Designing a minibinder against human C11orf68

The target was human UPF0696 protein C11orf68.

Target sequence: EDGFTAEHLAAEAMAADMDPWLVFDARTTPATELDAWLAKYPPSQVTRYGDPGSPNSEPVGWIAVYGQGYSPNSGDVQGLQAAWEALQTSGRPITPGTLRQLAITHHVLSGKWLMHLAPGFKLDHAWAGIARAVVEGQLQVAKVSPRAKEGGRQVICVYTDDFTDRLGVLEADSAIRAAGIKCLLTYKPDVYTYLGIYRANRWHLCPTLYESRFQLGGSARGSRVLDRANNVELT

Starting binder sequence: SETIEVTVTEETSPEEVAEEIVKALEEGAEKVRLTAYGREAIERALEAIIIVAKRLGYRITVTIELRDGKTIYTISLEKE

The two are predicted to dock like this:
Amino acid sequence: EDGFTAEHLAAEAMAADMDPWLVFDARTTPATELDAWLAKYPPSQVTRYGDPGSPNSEPVGWIAVYGQGYSPNSGDVQGLQAAWEALQTSGRPITPGTLRQLAITHHVLSGKWLMHLAPGFKLDHAWAGIARAVVEGQLQVAKVSPRAKEGGRQVICVYTDDFTDRLGVLEADSAIRAAGIKCLLTYKPDVYTYLGIYRANRWHLCPTLYESRFQLGGSARGSRVLDRANNVELT
Amino acid sequence: SETIEVTVTEETSPEEVAEEIVKALEEGAEKVRLTAYGREAIERALEAIIIVAKRLGYRITVTIELRDGKTIYTISLEKE
Repeated sequence: EDGFTAEHLAAEAMAADMDPWLVFDARTTPATELDAWLAKYPPSQVTRYGDPGSPNSEPVGWIAVYGQGYSPNSGDVQGLQAAWEALQTSGRPITPGTLRQLAITHHVLSGKWLMHLAPGFKLDHAWAGIARAVVEGQLQVAKVSPRAKEGGRQVICVYTDDFTDRLGVLEADSAIRAAGIKCLLTYKPDVYTYLGIYRANRWHLCPTLYESRFQLGGSARGSRVLDRANNVELT
Repeated sequence: SETIEVTVTEETSPEEVAEEIVKALEEGAEKVRLTAYGREAIERALEAIIIVAKRLGYRITVTIELRDGKTIYTISLEKE
């Protein structure tokens, strides 16, 4: 019934965040070790709960790569959440502009490009390309979900530090395409995740700000990007 | 009463499914039933349902069932 609400989805995401992560941290690990690490932990073989035969014996919530320039700063998430609770009881309207202002005020500005791929060579190859782009400095940080017990699609998240910086978001899209990725990408600010606001929410907010579709020829960036908030195509 | 069946997968465009649902409802379907398996497919099905609700301005009832490892959504129309 209501077990597949936004609260249920938020709880599953939180559990993955709290389990151990497999991390290649370029800030402390030489770039020359990346290929060996990728070969040891392909995301199609790393299992969520450490299945027999997998490279991990412990649960893994996420597989991640941090670039040399990555400076973790989630912002004031607790203050954001408190302000959100107060806003809901204030009687003031809740709009996309409200969420944007809350994110700016509390400096919770990160967001991510998302792609969904089935386990296998395409996923592992896409992840390897993204990981190299992060270590080489074209992207800041990325993560990929481990293989689920039921064998569904996995997600690669490619982060940017400021969803209000349209050019920065578009540059990340271009770097993803340069890594040879052709699938649909969607961009979601982290503010929606921290507040438990998914697509099915009572305020009719749209957490997806941009969609990127691969485009052969004619385009310098190699993709068509739709700004869903303003219904404007960016090419 | 006519029910239209739509299968949602991880490769499904929510916007394309939403267009199929809107067309079916405008052509006289009373209910649309979406079948989804796995977290990503469920999220896409939910996204499609919200798009339909925004376009039609109808009250939409969603019923969730789990059957044989699949999650099934049924959309019913009611005008306000």

All structures and outcomes described here were predicted by computation, not measured.

The first design swapped Ile64 to Leu, Leu66 to Lys and Arg67 to Glu in the binder's third strand. Its parent, the starting binder, could not be placed reliably on the target, so the old residues had no assignable contacts. The variant was predicted to bind just as poorly. It too lacked a dependable placement and was set aside.

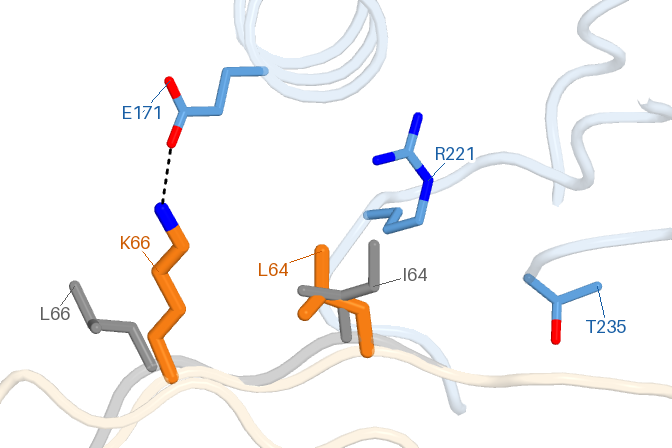
Ile64 to Leu and Leu66 to Lys near target Glu171, Arg221 and Thr235, with the parent overlaid on the new pose, old side chains gray, new ones orange and target residues blue. Dashes in these pictures mark polar contacts in a single prediction; the text goes by what most predictions agree on, which may be fewer bonds.

The second design combined Leu66 to Lys and Arg67 to Glu with Thr71 to Val in the fourth strand, again with no known contacts beforehand. When these swaps entered the parent, predicted binding stayed equally poor. The binder's position remained uncertain, and the parent was retained.

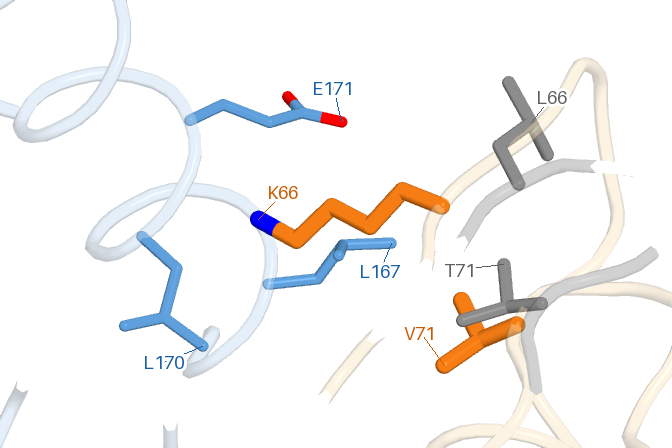
Leu66 to Lys and Thr71 to Val near target Leu167, Leu170 and Glu171, with the parent overlaid on the new pose.

The third design made only Leu66 to Lys and Arg67 to Glu in the same unplaced parent. The pair improved the modelled affinity, and this design became the parent. The binder now docked convincingly, with Lys66 against target Leu167, while Glu67 had no lasting contact. Lysine's hydrocarbon stem can cover a leucine while its charge stays in water, but neither swap was tested alone. By comparison, Ile64 to Leu and Thr71 to Val had each cancelled the gain, for reasons the structures did not reveal.

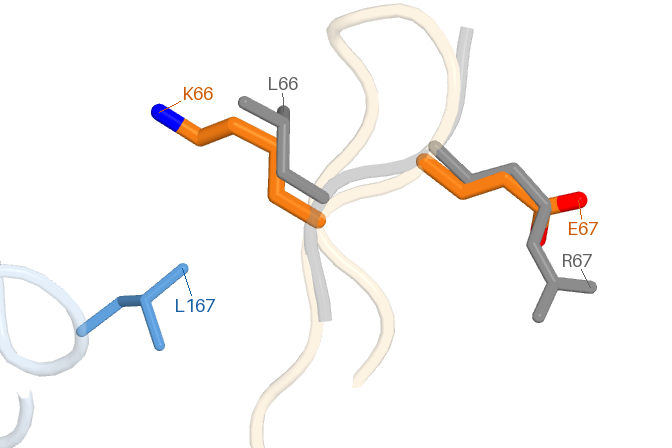
Leu66 to Lys and Arg67 to Glu with target Leu167, the parent overlaid on the new pose.

Next came Glu43 to Leu in the second helix and Arg59 to Val in a loop. Glu43 had formed a salt bridge with target Arg100, while Arg59 lay against target Leu226 and Asn231, hydrogen bonding to the latter. For this variant, predicted affinity declined, and the swaps were dropped. The binder lost its defined position, plausibly because hydrophobic side chains could replace neither polar link.

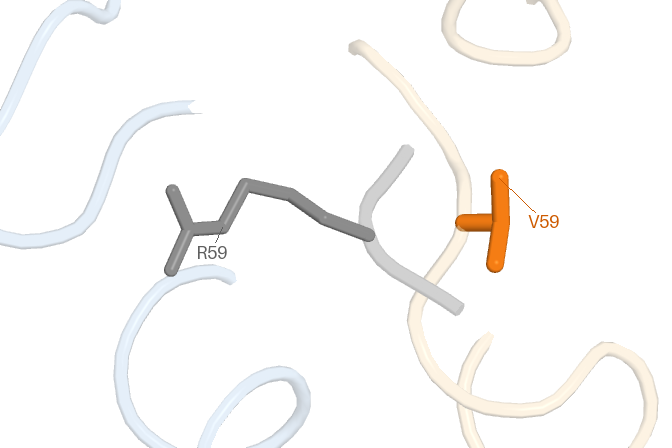
Arg59 to Val, with the parent overlaid on the new pose and no target residue near enough to draw.

Tyr73 to Ile changed a fourth-strand residue that had no consistent target contact. Binding was expected to fall, so the tyrosine stayed. The variant no longer docked reliably, which the parent's contacts did not explain.

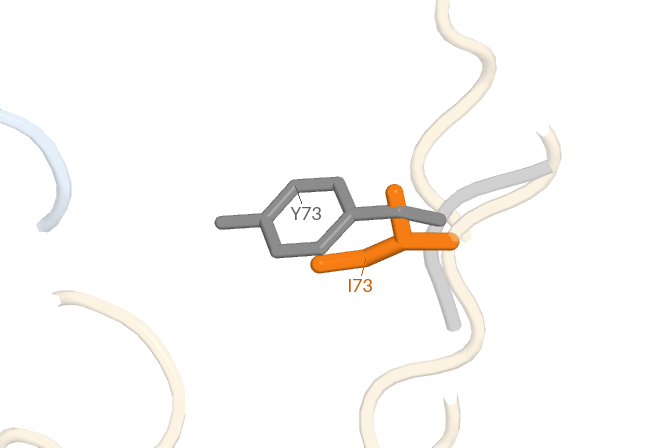
Tyr73 to Ile, with the parent overlaid on the new pose and no target residue near enough to draw.

Leu46 to Trp and Val52 to Ala both altered the second helix. Leu46 had rested on target Arg166, and Val52 had no regular partner. Carrying both swaps, the binder was predicted to interact far more strongly, and it became the parent. Trp46 reached target Leu234 as well as Arg166, while Ala52 remained out of contact. Elsewhere, binder Glu43 settled against target Ile104 and Thr164, and binder Tyr73 gained a hydrogen bond to target Arg166. The broad indole ring probably filled this patch better than leucine, although a contribution from Ala52 could not be excluded.

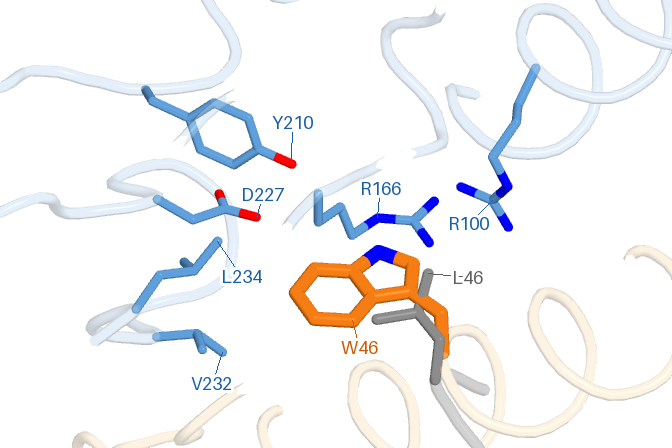
Leu46 to Trp among target Arg100, Arg166, Tyr210, Asp227, Val232 and Leu234.

Another design joined Glu20 to Arg in the first helix with Glu65 to Arg and Lys66 to Arg in the third strand. Of the old residues, only Lys66 met the target, grazing Leu167. The variant was predicted to roughly preserve affinity and was not adopted. Arg66 leaned on target Leu167 and formed a salt bridge with Asp165, and binder Lys54 engaged target Ala229 and Asn230. However, Arg65 approached the like-charged target Arg221, binder Ile60 lost its backbone hydrogen bond to target Asn231, and binder Glu78 lost its salt bridge to target Arg224. Gains and losses seemingly cancelled.

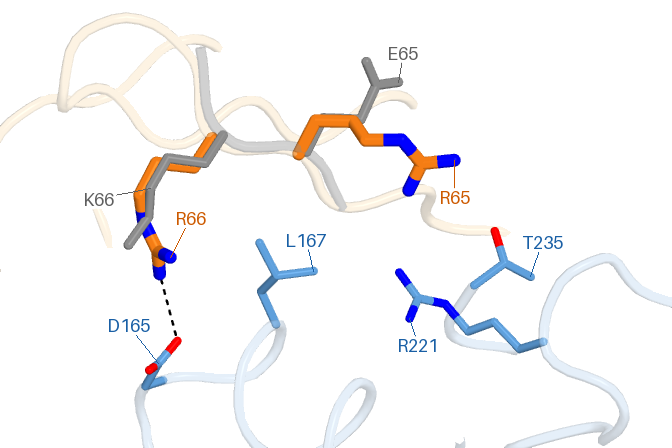
Lys66 to Arg and Glu65 to Arg near target Asp165, Leu167, Arg221 and Thr235.

Ile51 to Trp enlarged a second-helix residue with no persistent target contact. When it was introduced, modelled binding declined slightly, and the parent stood. The tryptophan found no partner either, so contacts left the small loss unexplained.

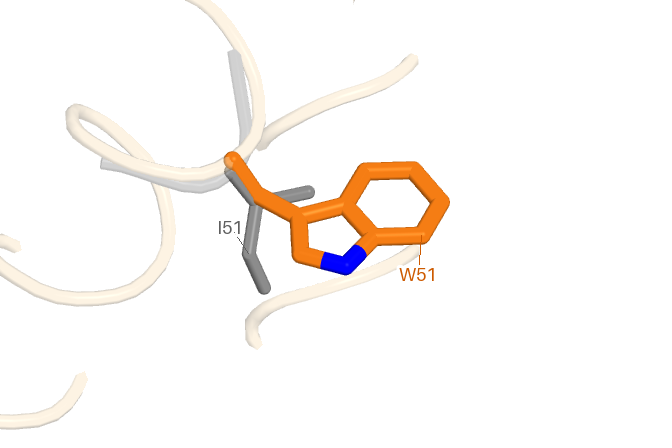
Ile51 to Trp, with no target residue near enough to draw.

Thr71 to Ile replaced a fourth-strand residue that did not engage the target. The swap left computed affinity about the same and was not kept. Isoleucine also stayed clear of the interface, so the earlier result with valine did not appear to reflect a general need for threonine.

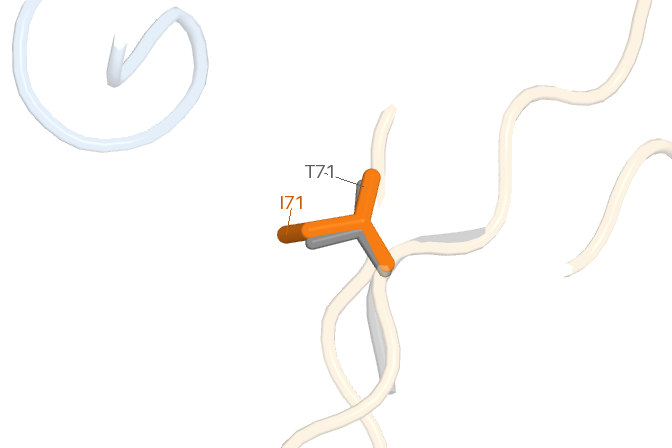
Thr71 to Ile, with no target residue near enough to draw.

Glu43 to Asp shortened the helix residue that formed salt bridges with target Arg100 and Arg166 and touched Ile104 and Thr164. For this variant, predicted affinity dropped, and glutamate was retained. Asp43 kept only the bridge to target Arg100. Binder Arg39 also came close to that arginine, and binder Ile60 lost its backbone bond to target Asn231. The position apparently needed reach as well as negative charge.

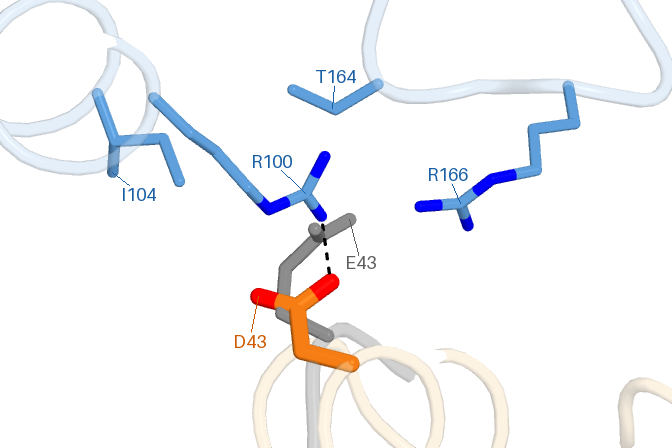
Glu43 to Asp near target Arg100, Ile104, Thr164 and Arg166.

Glu20 to Arg and Glu65 to Arg then returned alongside Thr61 to Val in the third strand. Neither glutamate had a stable contact, and Thr61 only brushed target Glu233 and Thr235. Binding was expected to rise slightly, and all three swaps were carried forward. Val61 sat against target Glu233, Arg65 skimmed target Leu167, and Arg20 had no partner. Valine may have helped because it suits strands and can cover a glutamate's stem, but the credit belonged to the set.

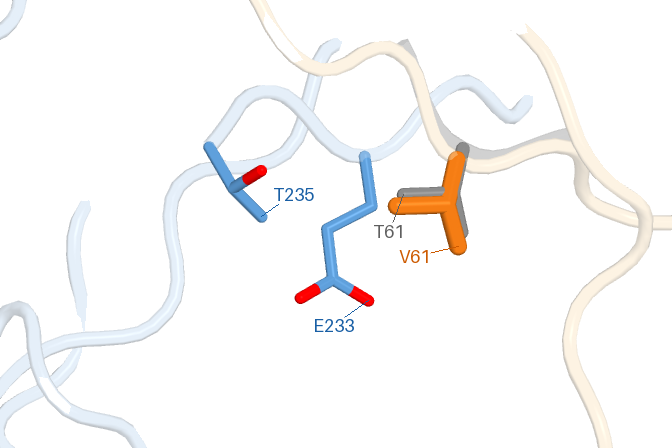
Thr61 to Val beside target Glu233 and Thr235.

The following design swapped Glu43 to Gln, Ile64 to Gln and Glu78 to Trp. Glu43 had bridged target Arg100 and Arg166. Ile64 had nestled among target Arg166, Leu167 and Leu234, its backbone bonded to that of Thr235. Glu78, in a loop, had paired with target Arg224 while lying near the like-charged Glu233. With these swaps, the modelled interaction was far weaker than the parent's, and they were discarded. No trustworthy placement remained. Lost salt bridges and a polar group in a largely hydrophobic site were both plausible causes, and could not be separated.

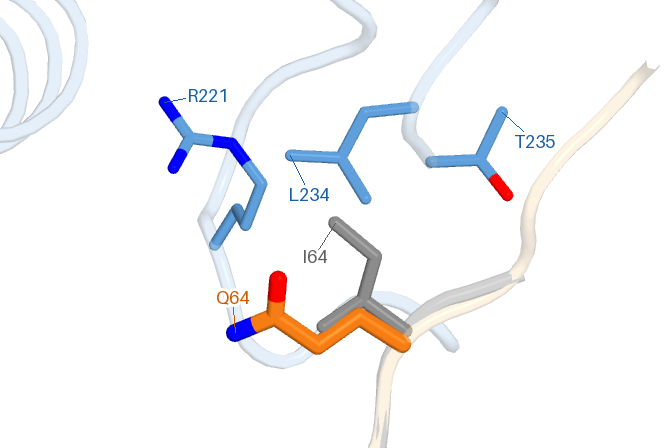
Ile64 to Gln near target Arg221, Leu234 and Thr235, with the parent overlaid on the new pose.

Arg59 to Tyr replaced the loop residue that contacted target Leu226 and Asn231 and lay near the positive target Arg224 and Arg228. The variant was predicted to have much the same affinity, so the parent remained. Tyr59 rested on target Asn231 and Val232 without the old hydrogen bond. Binder Lys66 gained contacts with target Asp165 and Leu167, while binder Arg39, Glu43 and Val61 lost some packing. Relief from repulsion and the new contacts may have balanced the losses.

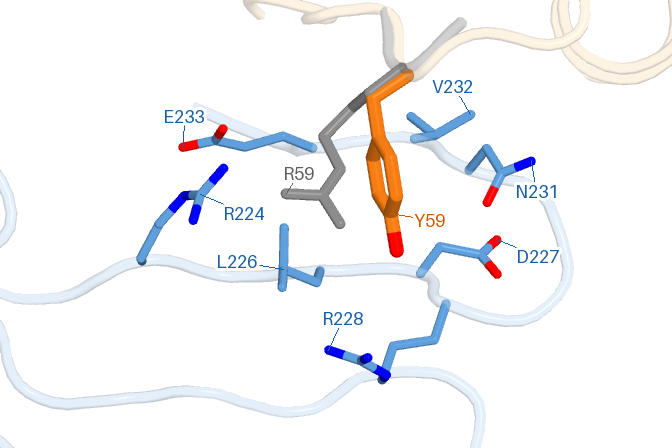
Arg59 to Tyr among target Arg224, Leu226, Asp227, Arg228, Asn231, Val232 and Glu233.

Arg20 to Glu and Arg65 to Glu restored two starting residues while keeping Val61. Arg20 had been out of contact, and Arg65 had lightly touched target Leu167. When the glutamates were reintroduced, predicted binding probably declined, and the arginines stayed. Glu65 touched target Leu167 just as lightly, so contacts offered no explanation. The result hinted that Val61 had not produced the earlier gain alone.

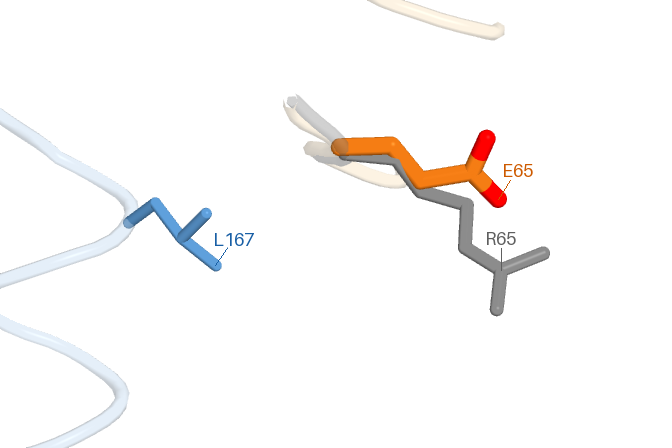
Arg65 to Glu beside target Leu167.

The best design was predicted to bind far better than the start. It carried Glu20 to Arg, Leu46 to Trp, Val52 to Ala, Thr61 to Val, Glu65 to Arg, Leu66 to Lys and Arg67 to Glu.

Final binder sequence: SETIEVTVTEETSPEEVAERIVKALEEGAEKVRLTAYGREAIERAWEAIIIAAKRLGYRIVVTIRKEDGKTIYTISLEKE

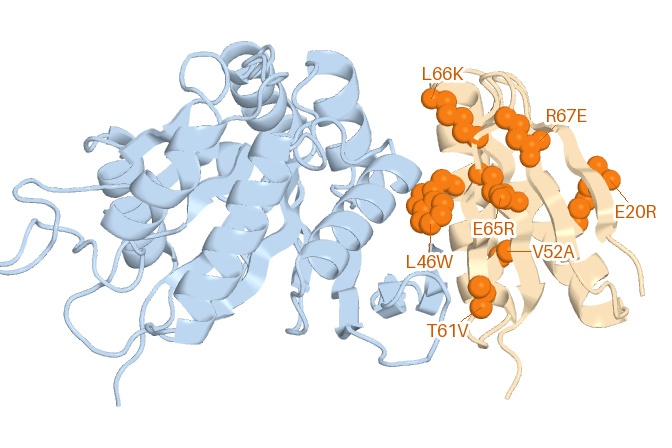
The whole final complex, with the target pale blue, the binder pale orange and side chains that differ from the start as orange spheres.

Overall, the predictions favored a binder whose third strand paired, through the backbones of Ile60, Val62 and Ile64, with target Asn231, Glu233 and Thr235. They preferred isoleucine at binder position 64, against target Leu167 and Leu234, and docking first appeared with binder Lys66 and Glu67 together. On the second helix, they favored a full-length glutamate at 43 between target Arg100 and Arg166 and, in company with Ala52, a large aromatic at 46. Binder Arg39, Glu47 and Glu78 added salt bridges to target Asp162, Arg100 and Arg224 respectively, and binder Tyr73 hydrogen bonded to target Arg166. Binder position 59 accepted arginine or tyrosine. The predictions disfavored shortening Glu43, replacing Tyr73 with isoleucine and, mildly, placing tryptophan at 51, as well as the combinations that neutralized Glu43 or replaced Ile64.